# Mutating a nanobody against a DUF3298 domain-containing protein

The target was a DUF3298 domain-containing protein from Actinomycetota, possibly a single domain of the full protein. The binding site lay across several strands and adjoining loops, with a contribution from helical residues.

Target sequence: MCSDWRCAEHDAVLPFHVAEHISREIVDAARMQLRVPLWCPWPMLPGWTVTGVAWVGDDRTRGRGSAVACSGPAPLGGAADVLLIAEEPGMGLGPRFAGLDAPDLGPLVPERMAATAAQAKVRAAGHETPMWAIDTRDDRSVYVGEAKGVWLYAVAWPASAGYVLAEHVTLHDLAEFVPNELVYGAPSPYLHGSA

Starting nanobody (VHH), 124 residues: QVQLQESGGGLVQAGGSLRLSCAASGRTFSRYVMGWFRQAPGKEREFVAAVTALGLFTYYADSVKGRFTISRDNAKNTVFLQMNSLKPEDTAVYYCAGMESGAGEFIAENFDYWGKGTQVTVSS

In silico complex, binder last:
Amino acid sequence: MCSDWRCAEHDAVLPFHVAEHISREIVDAARMQLRVPLWCPWPMLPGWTVTGVAWVGDDRTRGRGSAVACSGPAPLGGAADVLLIAEEPGMGLGPRFAGLDAPDLGPLVPERMAATAAQAKVRAAGHETPMWAIDTRDDRSVYVGEAKGVWLYAVAWPASAGYVLAEHVTLHDLAEFVPNELVYGAPSPYLHGSA
Amino acid sequence: QVQLQESGGGLVQAGGSLRLSCAASGRTFSRYVMGWFRQAPGKEREFVAAVTALGLFTYYADSVKGRFTISRDNAKNTVFLQMNSLKPEDTAVYYCAGMESGAGEFIAENFDYWGKGTQVTVSS
């Protein structure tokens, strides 16, 4: 269970759990561990599948950060991968996959974001949720917002796939229930970190 | 458990300013929408302002837009209401309140936690 998050020398570290495989049963088991949302596009975009689920936490605290990976065709060709992350401040899950060198966005980032126009919008569990683009590595696009009282990160690979979020995607919280119609695909290389 | 304690109320002349503070305690405070309500004598408690858990969104009653500013400092577990250009009709007891994120509309029935209130009196 020890991961890069967990083995930080001088910080309190929580176990990082990554499902080896993805299925309805695995998603059901993961969602029961969480105290944060488990965001997934729903209805799924055409041709898209759920490719992974992960969370940060232990039995005492439950999951304080969660991730769902999805993959599908990009409209201009090729494949795209998206990671949707919900986390309490300080978990570091979002910043890690966003390619940031810090464990969070910093205490003043919410003020700066509120002072600028959002670059995208999603509908998260029935609520309009503005999202701000974050400058990061050039191989991905990152959007950040707030939903259900915690950070919401959306990370897309390659960077050009970020437009998927700009089309007003609808997100469902799988922690509430898992739709029977979800389609599962090959495991995401991004959640395992070494791919 | 969450406990809320307001401060900063008092008497002020019309056109003046006051800053209310609300000290919150409890480990789950950071997951709450925090807000201010007010109640004038003989009136129902009414919504004034709210700020979401991370501070990204703020909401105001029409009667206070442009004059009042809500903010929060999660590192200090504190919520603020900066009240400018005060009018006699702003006279009320002001209450700090907390609502679980996603619980619904900003009506008193949806807020789980309440402070004891602080009196604001605006003289003409």

All structures and binding outcomes here were computed, and none was measured in an assay. Numbering is sequential along each chain.

In the starting model, CDR2 gathered around target E146, which accepted hydrogen bonds from binder T52 and the backbones of A53 and L54. Binder L54, L56 and F57 lay against the mostly nonpolar surface nearby. In CDR1, R31 formed a salt bridge with target E88, and in CDR3, S101 rested on target K148. All mutations were in the binder.

## A to S at position 53, G to H at 55, L to I at 56

The predicted effect of these mutations was a decrease in binding from the starting design. Binder A53 had rested on target G149, G55 had grazed target E146, and L56 had covered target P110, M113, G145 and E146. The mutant could not be placed reliably, so its new contacts were unknown and no single mutation could be blamed.

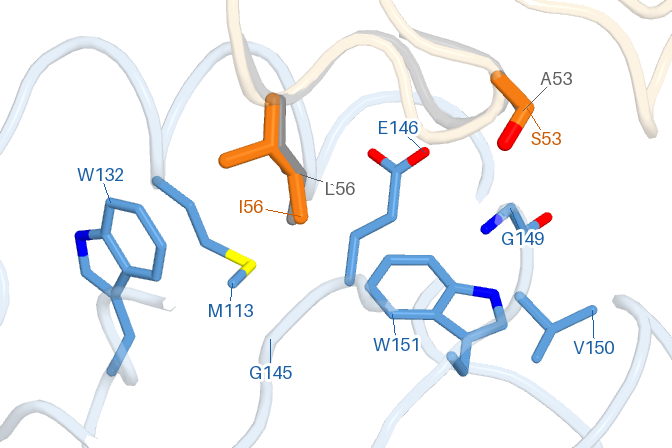
L to I at 56 and A to S at 53 on the earlier pose, with old side chains gray, new ones orange, and target residues including M113, E146 and G149 blue. Dashes in these pictures mark polar contacts in a single prediction; only those that persist from model to model count as bonds in the text.

## S to A at position 101

In the model, alanine at 101 moved binding downward from the start. The serine had leaned on target K148, and the mutant had no dependable pose. A hydroxyl may suit the surroundings of a lysine better, but S101 had shown no hydrogen bond to the target, so the contacts left the loss unexplained.

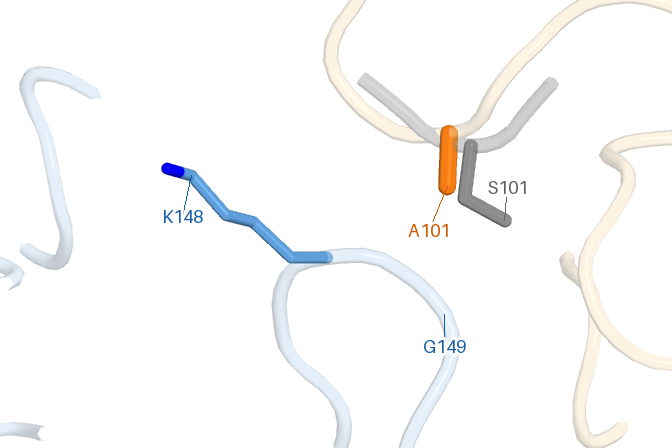
S to A at 101, beside target K148 and G149.

## R to K at position 31, A to S at 53, L to M at 56

With these mutations in place, the binder was predicted to underperform the start. Besides its salt bridge, R31 had touched target V150 and hydrogen-bonded to the backbones of target R35 and K148. Lysine keeps the charge but lacks arginine's broad array of donors. That may have mattered, though the pose was uncertain and either CDR2 mutation could have contributed.

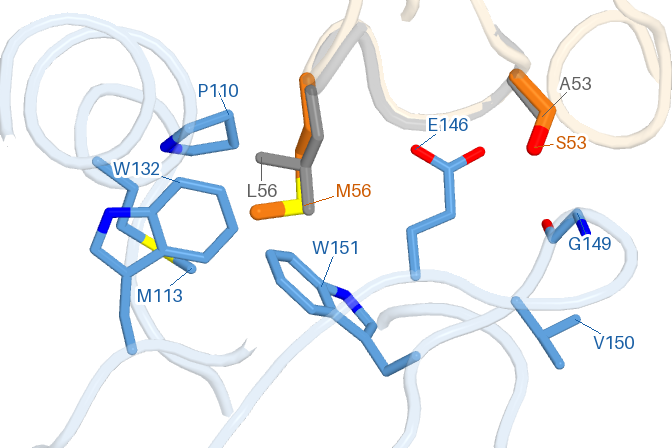
L to M at 56 and A to S at 53 on the earlier pose, near target P110, M113 and G149.

## L to V at position 54

For predicted binding, valine at 54 was detrimental relative to the start. The leucine had nestled against target P89, E146, V150 and W151. Valine is shorter and branches closer to the backbone, so it plausibly fell short of that surface, although there was no reliable pose to confirm this.

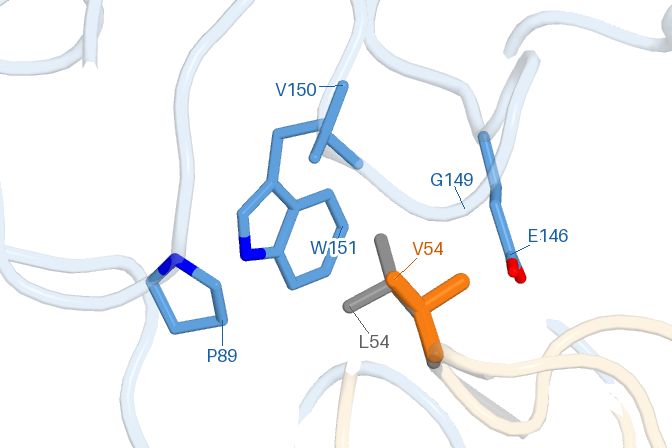
L to V at 54 on the earlier pose, facing target P89, V150 and W151.

## L to P at position 56

Proline at 56 was predicted to destabilize the complex, and the starting design remained the best so far. The mutant's placement was unresolved. Proline could have lost the leucine's reach toward target P110 and M113, or its constrained backbone could have reshaped CDR2.

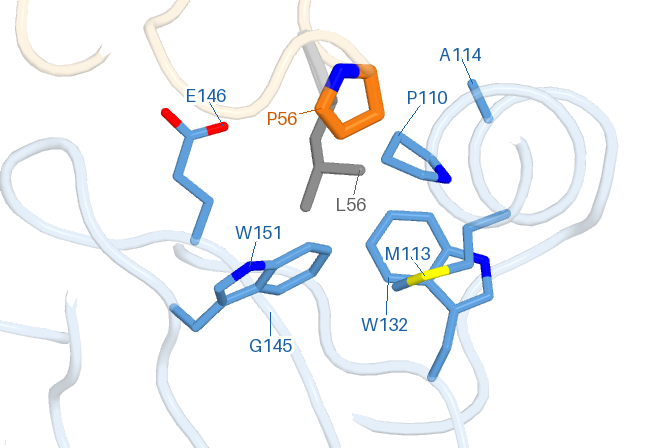
L to P at 56 on the earlier pose, near target P110, M113 and G145.

## F to V at position 57

The computed change with valine at 57 was a large increase in binding over the start. The phenylalanine had lain against target P130 and W132, whereas valine only brushed P130. Meanwhile, binder L56 gained a contact with target W151. Removing the ring may have let the loop settle differently, though the contacts hardly explained so large a gain. The V57 mutant became the best design so far.

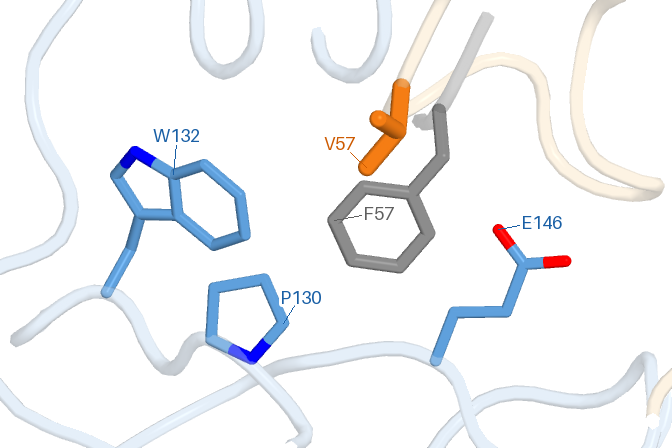
F to V at 57, with target P130, W132 and E146.

## R to K at position 31, T to N at 52, L to E at 54

Modelled binding moved sharply downward from the V57 design after these mutations. They altered the partner of target E88, a hydrogen-bond donor to target E146, and the leucine on target V150 and W151. No trustworthy pose emerged. A carboxylate on a nonpolar patch beside E146 seemed a likely liability, but its effect was not isolated.

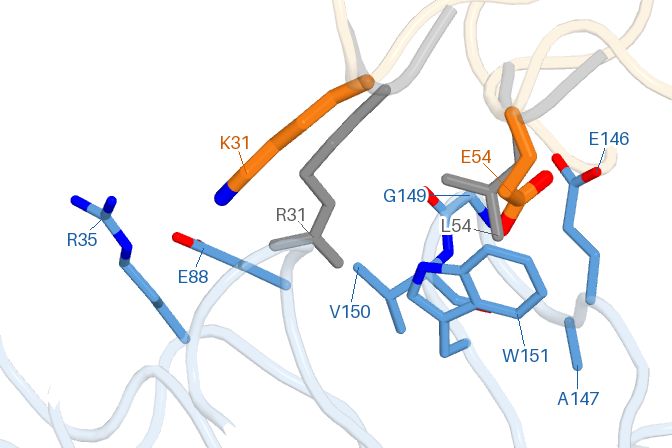
L to E at 54 and R to K at 31 on the earlier pose, with target E88, E146 and W151.

## L to K at position 54

Carrying lysine at 54, the binder was predicted to fall far short of the V57 design. A positive charge might have complemented target E146, but the leucine had also covered target V150 and W151. The mutant could not be positioned with confidence, and presumably any attraction failed to repay the loss of that hydrophobic fit.

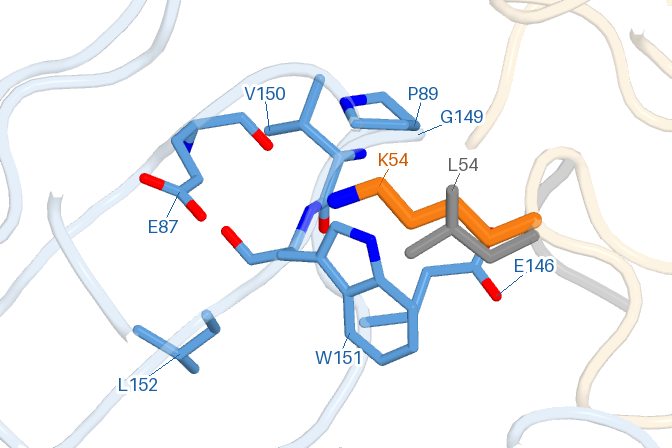
L to K at 54 on the earlier pose, among target E146, V150 and W151.

## L to V at position 54, alongside V57

The computed verdict on valine at 54 was strongly destabilizing relative to the V57 design. Again, no reliable contacts replaced those of leucine with target E146, V150 and W151. Losses in both backgrounds suggested that this position needed leucine's length or shape as well as its nonpolar character.

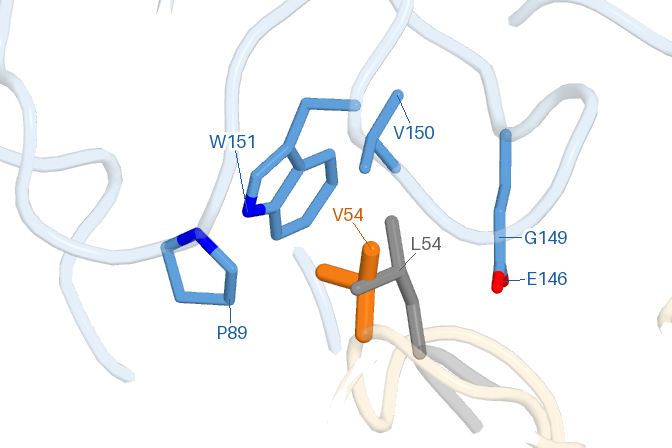
L to V at 54, with target P89, E146, V150 and W151.

## T to H at position 52

As far as predicted binding went, histidine at 52 was highly detrimental compared with the V57 design. The threonine had hydrogen-bonded to target E146. Histidine can also donate a hydrogen bond, but its ring probably could not fit where the small hydroxyl had worked. The mutant's pose was too uncertain to check.

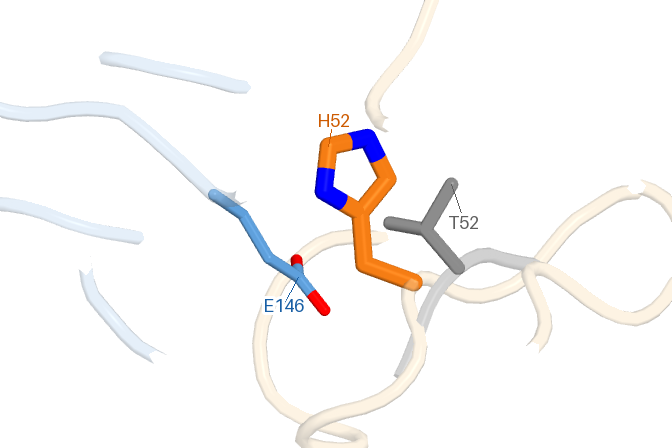
T to H at 52, next to target E146.

## L to R at position 54

Arginine at 54 brought a large predicted decrease from the V57 design and left no convincing pose. As with lysine, a long, charged side chain appeared to be a poor substitute for leucine against target V150 and W151, despite the acidic E146 next door.

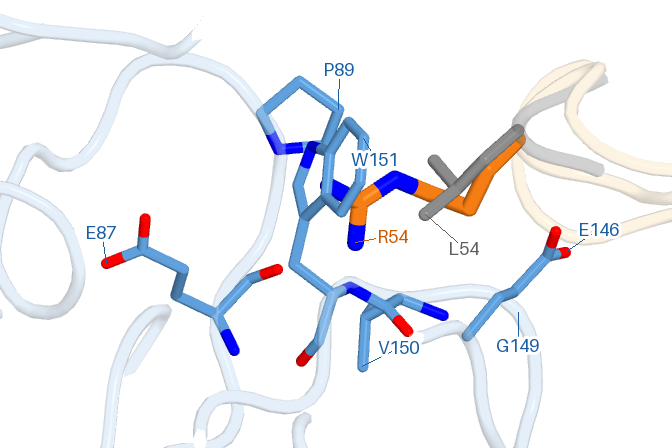
L to R at 54 on the earlier pose, near target E87, E146 and W151.

## G to D at position 102

According to the model, aspartate at 102 moved binding upward from the V57 design. The glycine backbone had hydrogen-bonded to target H127. Aspartate instead lay against target K148 and formed a salt bridge with it, which apparently outweighed both the lost bond and the nearby negative charge of target E176. D102 was carried forward with V57.

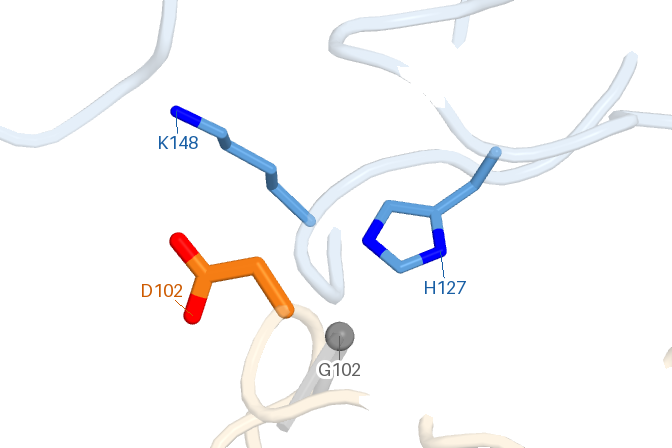
G to D at 102, with target H127 and K148.

## T to I at position 52, L to Y at 56, D to A at 102

With this trio, the binder was predicted to greatly underperform the best design so far. Isoleucine removed the hydroxyl serving target E146, and alanine removed the charge paired with target K148. Tyrosine added bulk where L56 had fitted among target P110, M113, W132, E146 and W151. Any of these could have hurt, and the mutant had no well-defined placement.

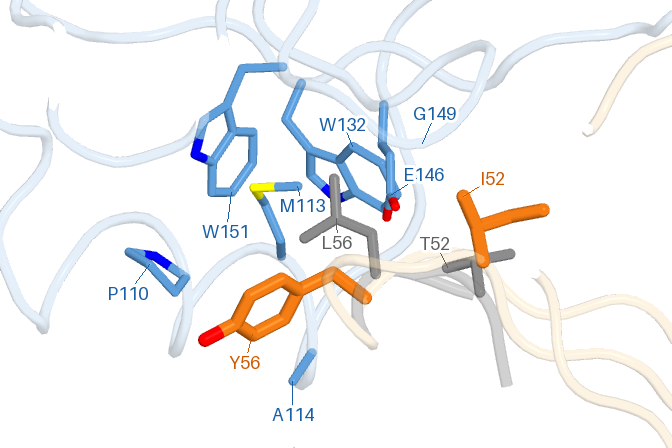
L to Y at 56 and T to I at 52, near target M113, W132 and E146.

## T to S at position 52, V to Y at 57, A to K at 103

Together, these mutations were predicted to stabilize binding relative to the design with V57 and D102, and all three were kept. S52 preserved the hydrogen bond to target E146. Where valine had contacted only target P130, Y57 lay against P130, W132 and E146 and hydrogen-bonded to the backbones of P130 and E146. K103 just reached target H127, whereas alanine had made no lasting contact. Binder D102 lost both its salt bridge to target K148 and its close approach to target E176.

The tyrosine hydroxyl may have anchored a ring in a way phenylalanine could not, but no mutant separated its contribution from the other two.

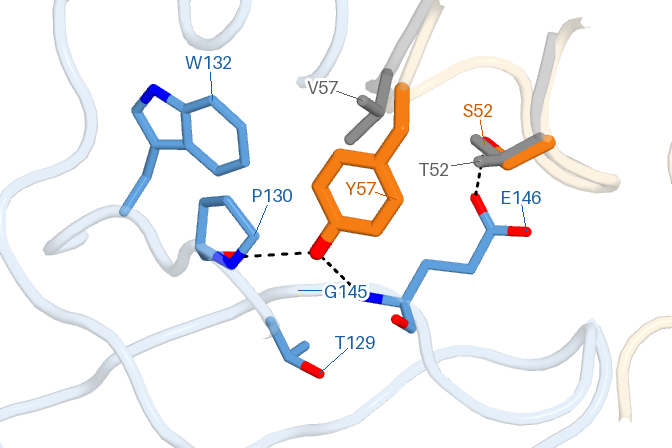
V to Y at 57 and T to S at 52, with target P130, W132 and E146.

## R to W at position 31, S to K at 52, D to H at 102

For computed binding, this combination was severely detrimental against the best design so far. Tryptophan could not reproduce the salt bridge to target E88, lysine replaced the compact hydroxyl at target E146, and histidine took away the acid beside target K148. With three simultaneous changes and no credible pose, the loss could not be apportioned.

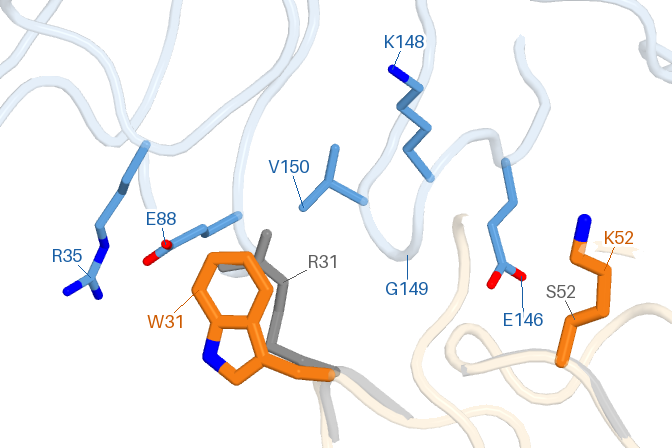
R to W at 31 and S to K at 52 on the earlier pose, with target R35, E88 and E146.

## The resulting design and what the target favored

The best design overall carried T to S at position 52, F to Y at 57, G to D at 102 and A to K at 103. Its interface was modelled with confidence, and its predicted binding was far better than the start's.

Final sequence: QVQLQESGGGLVQAGGSLRLSCAASGRTFSRYVMGWFRQAPGKEREFVAAVSALGLYTYYADSVKGRFTISRDNAKNTVFLQMNSLKPEDTAVYYCAGMESDKGEFIAENFDYWGKGTQVTVSS

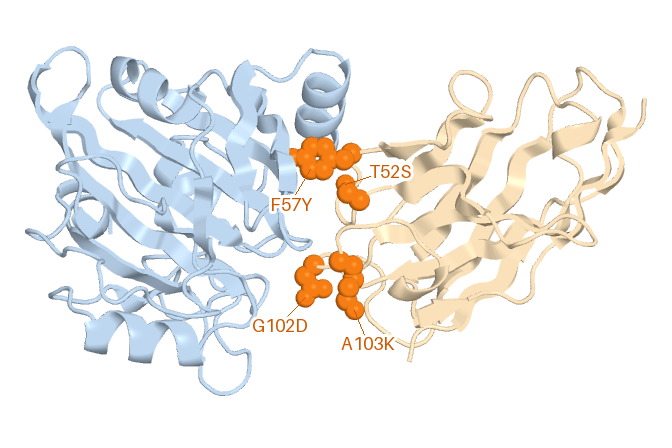
The whole final complex, with the target pale blue, the binder pale orange, and side chains that differ from the start as orange spheres.

The predictions favored a CDR2 built around target E146, with hydrogen bonds from a small hydroxyl side chain at binder position 52 and from the backbone at 53 and 54. Leucine at 54, against target V150 and W151, was the clearest preference. Leucine also stayed at 56, on target M113 and W132, although only proline was tested there alone. Position 57 had room for change: valine beat phenylalanine, and the best combination held a tyrosine bonded to the target backbone.

Outside CDR2, the predictions favored serine at 101 and aspartate at 102 beside target K148. Arginine at 31 remained paired with target E88 despite the like charge of target R35 nearby, though it was only ever replaced alongside other mutations. The models argued against shortening or charging position 54, putting proline at 56, removing the hydroxyl at 101, and placing a bulky side chain at 52.